Scientist: The target is a phasin domain-containing protein from Alphaproteobacteria.

Target sequence: MIDDIENMPNGDVAVQRNLRRSFSGLRDILTRLPEDRMMEAELVAEQSKAFLETASQSRVNQTMIRSASAGLRQAAERLDDVAPRVLELCRQITDQVE

Starting nanobody: QVQLVESGGGLVQAGGSLRLSCAASGRDFRDFDMGWFRQAQGKEREFVATIEAFDGGTYYTNSVKGRFTISRDDATNTVYLQMNSLKPEDTAIYYCAAIDILDIPDVEDPDSYQYWGQGTQVTVSS

Backbone model:
Amino acid sequence: MIDDIENMPNGDVAVQRNLRRSFSGLRDILTRLPEDRMMEAELVAEQSKAFLETASQSRVNQTMIRSASAGLRQAAERLDDVAPRVLELCRQITDQVE
Amino acid sequence: QVQLVESGGGLVQAGGSLRLSCAASGRDFRDFDMGWFRQAQGKEREFVATIEAFDGGTYYTNSVKGRFTISRDDATNTVYLQMNSLKPEDTAIYYCAAIDILDIPDVEDPDSYQYWGQGTQVTVSS
Repeated sequence: MIDDIENMPNGDVAVQRNLRRSFSGLRDILTRLPEDRMMEAELVAEQSKAFLETASQSRVNQTMIRSASAGLRQAAERLDDVAPRVLELCRQITDQVE
Repeated sequence: QVQLVESGGGLVQAGGSLRLSCAASGRDFRDFDMGWFRQAQGKEREFVATIEAFDGGTYYTNSVKGRFTISRDDATNTVYLQMNSLKPEDTAIYYCAAIDILDIPDVEDPDSYQYWGQGTQVTVSS
């Protein structure tokens, strides 16, 4: 997942570094959530992967990016009660690409 | 709030080594990237090194690459700066700094960093 950042259409080194930093933080928070929230955590991880795969496509358009962003943010909102930093990181991630 | 306290500074001869420590308290250390800056007399505060939370990405100013090593110990909430092959131009007050992972940094810009220590003096004699 994180290695795919180098394949994104935007080759700016600063953007790639910041995305890698944001995804690393997201992974750490998700792996430390209570066991009874792991289904929601897995959904965020799946949507993060889908977002990054979409953003890495050579023929991506803005509609595709916005759809993937919405999916990721919606998944993150399900965890807002126990881990509000998840949604904040997902917003940080999607804002860097949109 | 986060409190940062540096230690390990002192007087050392050129070619020598020092290890600086910075103890953090107040919040979970894993919430932060940690950095070292330095300020020589009459000069602006300048970037030395940064270490990211998670996966430990590190960045150094060119003049210290190969001589200085930043590291972190999340179990003790401490960041370190190992300084080898010290030169008189390394003489400065060294500051520990932190930035929340929720903020997008310019890692070399001191204005990106939210929390600062009081500094520790490093003096390298000829």

Colleague: Every structure and outcome here is a prediction, and none rests on measured binding.

Scientist: Numbering each chain sequentially, the first step is D103G, in CDR3. The binder's Asp103 makes a backbone hydrogen bond to target Arg21. What happens?

Colleague: It comes out behind in the prediction, with no reliable placement on the target. Glycine keeps the backbone groups, but its flexibility may loosen the loop. The starting design remains our template.

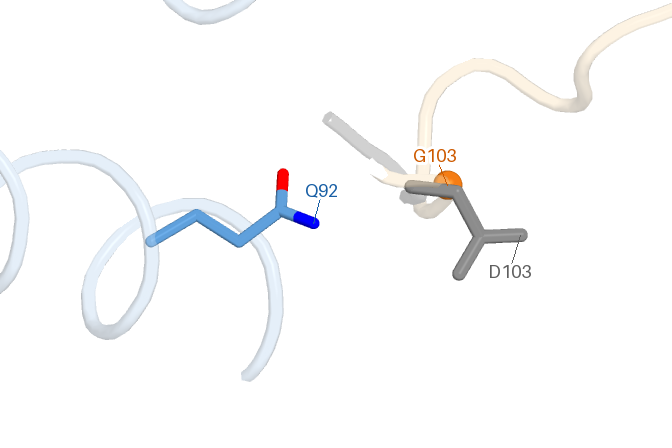
D103G near target Gln92, with the old side chain gray, the new one orange and target residues blue. Here and below, any dashes link polar atoms that lie close in one sampled model; the discussion ignores those that don't recur across predictions.

Scientist: What about D28S/E52I/F54Y? The binder's Asp28 pairs with target Arg32, Glu52 grazes Arg17 and Arg21, and Phe54 rests on target Ser24, Gly25 and Asp28.

Colleague: Predicted binding is weaker and the pose uncertain, so the template stays. Removing two acids near arginines could hurt, as could the added hydroxyl, but the effects can't be separated.

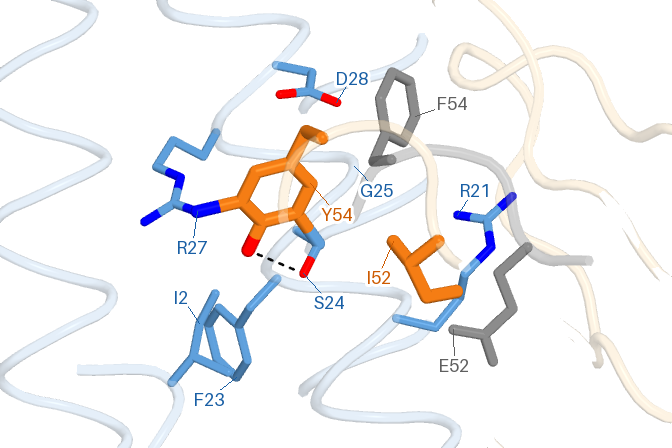
F54Y and E52I with target residues including Arg21, Ser24, Gly25 and Asp28.

Scientist: And D100Y? Asp100 in CDR3 has a salt bridge to target Arg85 and a backbone hydrogen bond to Arg21.

Colleague: That scores below the template, without a dependable pose. Tyrosine probably can't replace a compact, charged partner for Arg85.

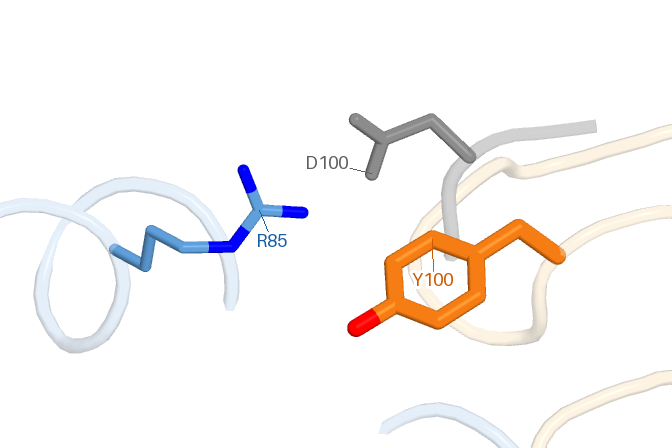
D100Y beside target Arg85.

Scientist: Asp31 in CDR1 also forms a salt bridge with target Arg85. How does D31F fare?

Colleague: It comes out ahead in the prediction and becomes the template. Phe31 lies against target Gly25, Ile29 and Arg85. Elsewhere, three CDR3 backbone hydrogen bonds go, while Glu52, Ile101 and Leu102 gain packing. The ring likely covers a nonpolar patch that aspartate suits poorly, and Asp100 still pairs with Arg85.

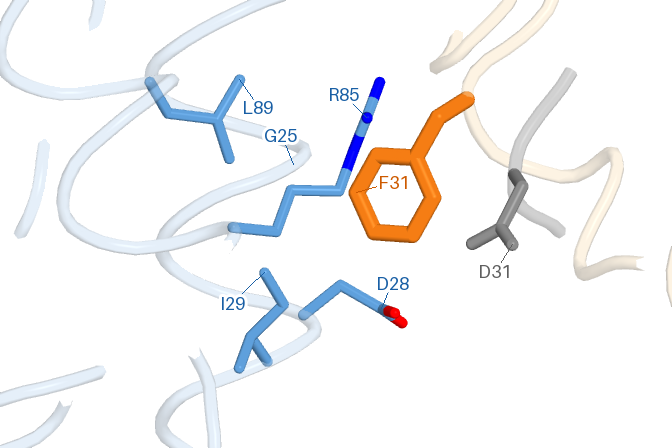
D31F among target Gly25, Asp28, Ile29, Arg85 and Leu89.

Scientist: Next is I104P, where the isoleucine sits against target Asn18 and Gln96.

Colleague: It is a far poorer predicted binder, and the model can't place it with confidence. Proline may give up packing while constraining the CDR3 backbone. Ile104 stays.

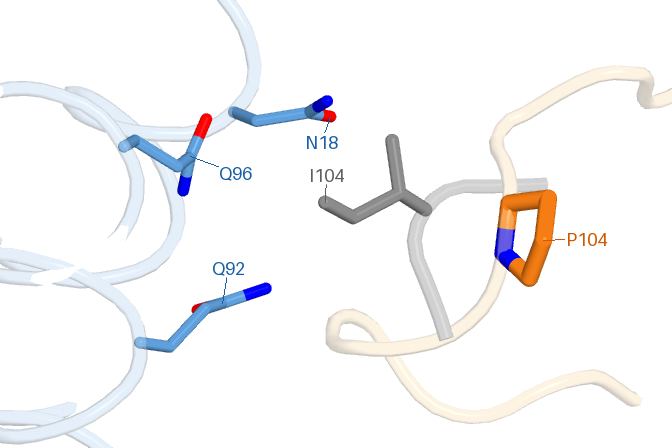
I104P laid onto the template's pose, near target Asn18, Gln92 and Gln96.

Scientist: Take F31Y/D33Y/D55W. Phe31 covers target Gly25, Ile29 and Arg85, Asp33 pairs with Arg21, and Asp55 just brushes Arg20.

Colleague: This falls far behind in the prediction, with no settled pose. Losing the Arg21 salt bridge or crowding the interface could explain it, though no mutation is isolated.

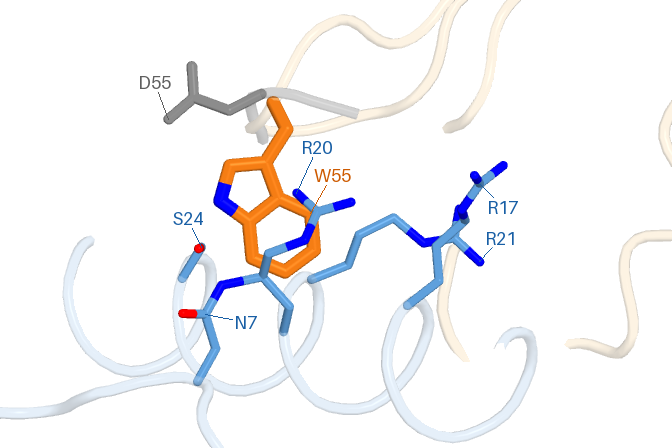
D55W laid onto the template's pose, with target residues including Arg17, Arg20, Arg21 and Ser24.

Scientist: And D33H/Y59H/L102V? Besides Asp33's bridge to target Arg21, Tyr59 leans on Arg17, and Leu102 on Arg85, Glu88, Leu89 and Gln92.

Colleague: By the model it is much less likely to bind, and its position is unclear. An acid disappears and two packing side chains shrink; any of these might matter.

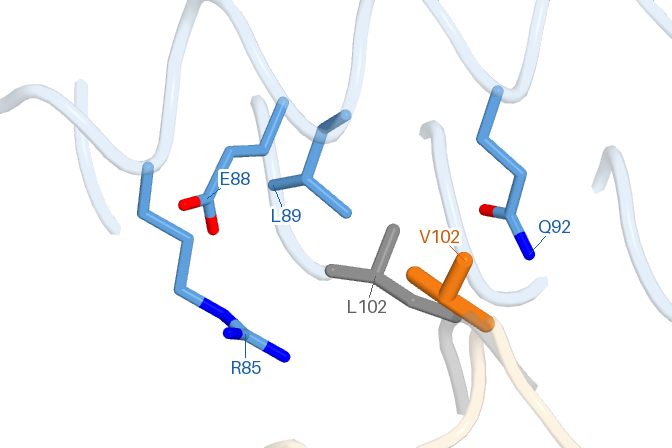
L102V laid onto the template's pose, facing target Arg85, Glu88, Leu89 and Gln92.

Scientist: How about F31L/A53E/P105Q? Phe31 has its patch around target Ile29, while Ala53 and Pro105 only skim Arg21.

Colleague: It scores far below the template, again lacking a trustworthy pose. Leucine may cover that patch less well than a ring, but the other mutations could equally be responsible.

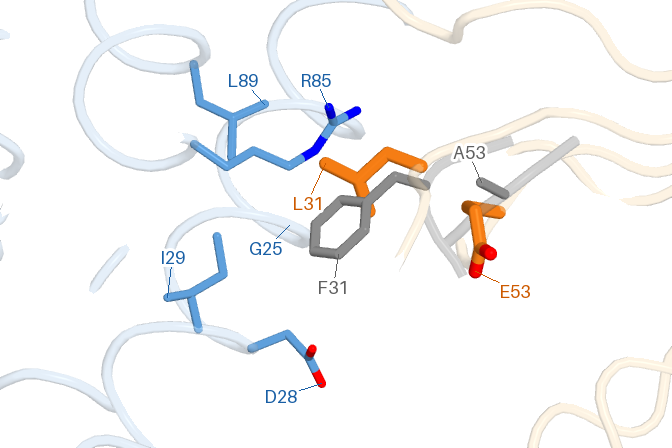
F31L and A53E laid onto the template's pose, with target Gly25, Asp28, Ile29, Arg85 and Leu89.

Scientist: Now D55E alone, at the CDR2 aspartate that brushes target Arg20.

Colleague: Predicted binding is about the same, so the template is unchanged. Glu55 finds no lasting contact, and Glu52 stops packing against target Arg17. This peripheral position seems to accept either acid.

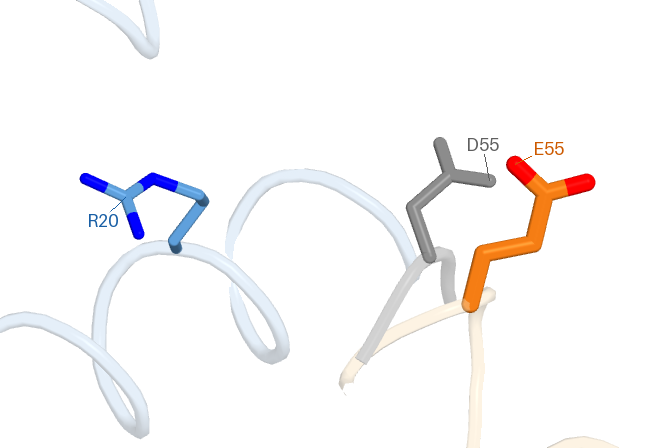
D55E near target Arg20.

Scientist: What does D103Y do? In this template, Asp103 has no consistent contact with the target.

Colleague: It is a better predicted binder, and we carry it forward. Tyr103 only grazes target Arg21, while Glu52 loses packing on Arg17 and Leu102 on Gln92, so contacts don't explain the gain. Given the glycine result, a substantial side chain may help shape the loop.

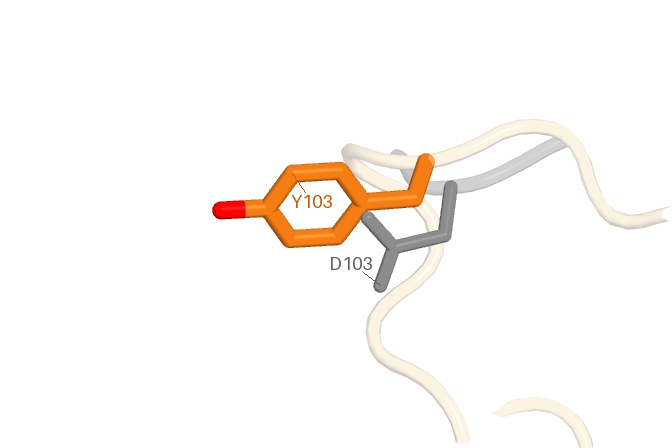
D103Y, with no target residue close enough to be drawn.

Scientist: Then D100E, lengthening the acid that pairs with target Arg85?

Colleague: Predicted binding is much weaker, with no convincing pose. The charge is preserved, so reach and geometry probably matter. Like tyrosine, glutamate may be too large here.

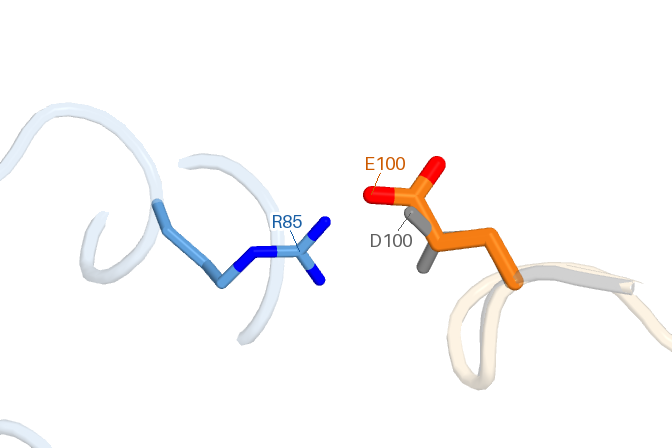
D100E laid onto the template's pose, beside target Arg85.

Scientist: Consider D33Y/D100E/L102P. The two aspartates bridge to target Arg21 and Arg85, respectively, and Leu102 meets Glu88 and Leu89.

Colleague: It comes out far behind in the prediction and can't be placed reliably. D100E is very costly alone, so this says little about the other two.

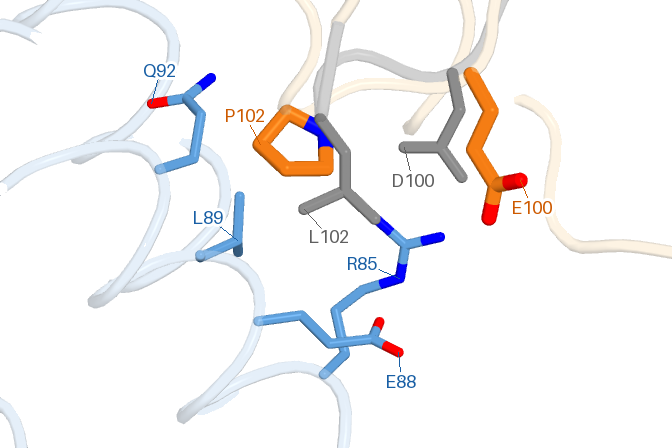
L102P and D100E laid onto the template's pose, with target Arg85, Glu88, Leu89 and Gln92.

Scientist: What about D28E in CDR1? The binder's Asp28 now holds no stable contact with the target.

Colleague: That scores above the template and replaces it. Glu28 just reaches target Arg85. Asp55 gains a hydrogen bond to Ser24 and Tyr59 packs against Arg17, while Phe31 leaves Gly25. The longer acid may bring its charge nearer Arg85, though that contact is light.

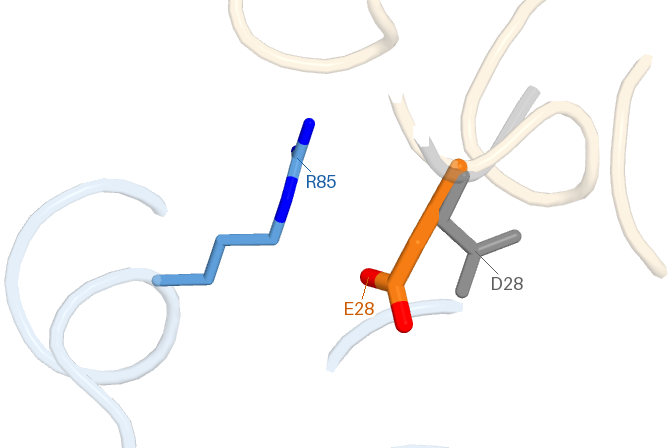
D28E near target Arg85.

Scientist: Here is I104P on this template, where Ile104 rests against target Asn18.

Colleague: It is less likely to bind, by the model, so Ile104 stays. Pro104 only skims target Asn18 and Arg21. The binder's Arg30 gains packing on target Asp28, and Pro105 on Arg21, but Tyr59 loses it on Arg17. Both proline results suggest that isoleucine fills this spot better.

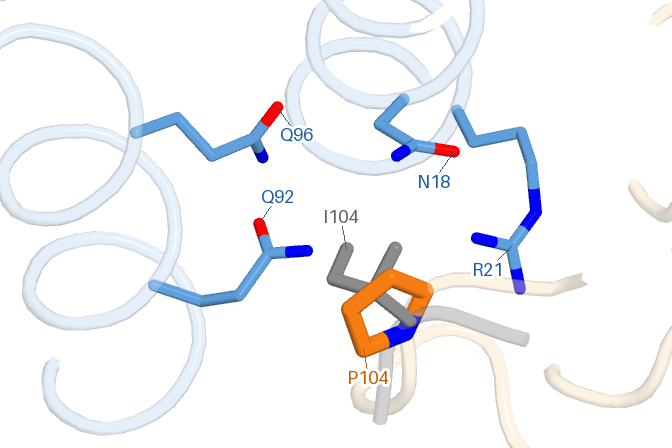
I104P among target Asn18, Arg21, Gln92 and Gln96.

Scientist: And D33S? Asp33 both packs against target Arg21 and forms a salt bridge with it.

Colleague: It is a much poorer predicted binder, with an unresolved pose. Serine is small and polar but uncharged, which points to the salt bridge. That fits the setbacks in the combinations placing tyrosine or histidine here.

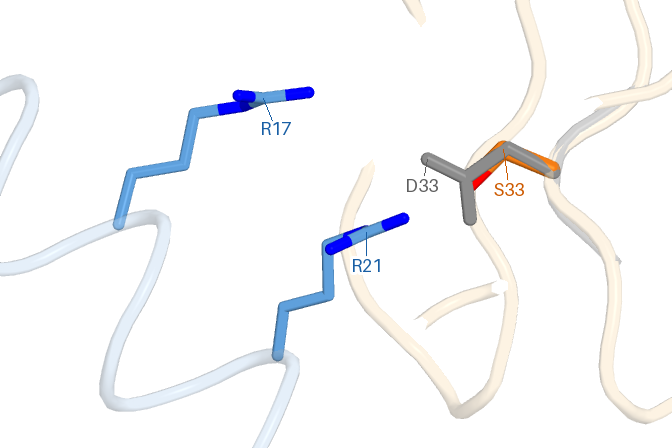
D33S laid onto the template's pose, near target Arg17 and Arg21.

Scientist: How does D55E/P105S/V107P fare? Asp55 hydrogen-bonds to target Ser24, while in CDR3 Pro105 grazes Arg21 and Val107 grazes Arg17.

Colleague: Predicted binding is stronger, and all three are kept. Ser105 makes backbone hydrogen bonds to target Arg17 and Asn18, plus another hydrogen bond to Arg17. Pro107 packs against Arg17, and Asp33 gains a salt bridge to it. Glu55 has no persistent contact, Tyr59 lets go of Arg17, and Ile101 loses a backbone bond to Arg21. Replacing Pro105 frees a backbone NH and adds a hydroxyl, which may help, but no mutation can be credited alone.

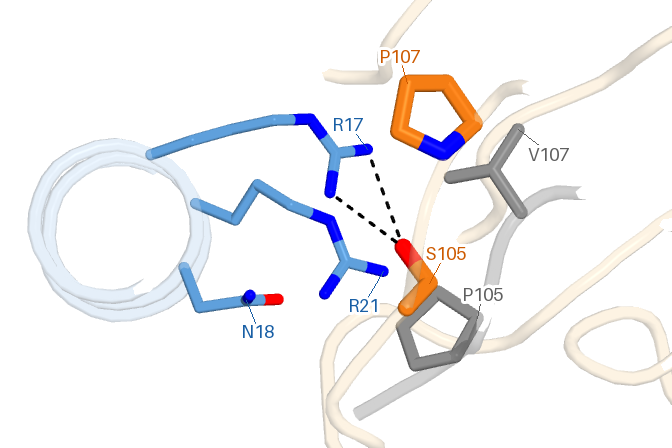
P105S and V107P with target Arg17, Asn18 and Arg21.

Scientist: Which design is best overall?

Colleague: This one, carrying D28E/D31F/D55E/D103Y/P105S/V107P. It is a far better predicted binder than the start, with a confidently modelled interface.

Final nanobody: QVQLVESGGGLVQAGGSLRLSCAASGREFRFFDMGWFRQAQGKEREFVATIEAFEGGTYYTNSVKGRFTISRDDATNTVYLQMNSLKPEDTAIYYCAAIDILYISDPEDPDSYQYWGQGTQVTVSS

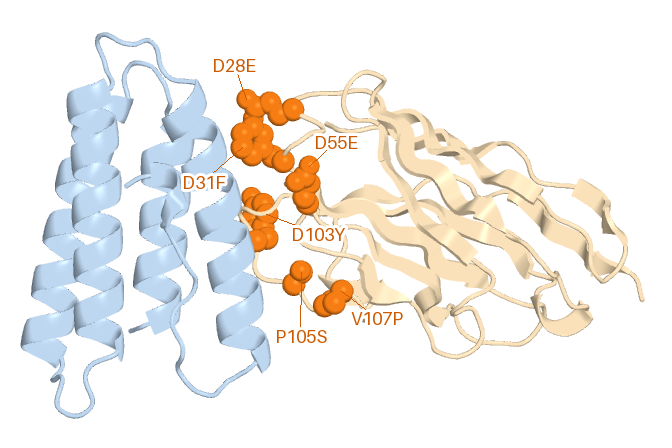
The final complex, target pale blue and binder pale orange, with side chains that differ from the start as orange spheres.

Scientist: So what does this target want from a binder?

Colleague: The predictions favor well-placed acids facing its arginine-rich helices. The binder's Asp33 pairs with target Arg17 and Arg21, Glu52 with Arg17, and Asp100 and Glu28 with Arg85. Length appears to matter, with aspartate preferred at 100 and glutamate at 28.

They also favor nonpolar packing: Phe31 on target Ile29 and Arg85, and Ile104 on Asn18 and Gln96. Phe54 against Ser24, Gly25 and Asp28, Ile101 against Arg21 and Leu89, and Leu102 against Glu88 and Leu89 complete it, though none of those three is tested alone. Tyrosine suits binder position 103, and Ser105 with Pro107 appears to suit target Arg17.

The changes to avoid, by the model, are removing the charge at binder position 33, enlarging Asp100, and placing glycine at 103 or proline at 104.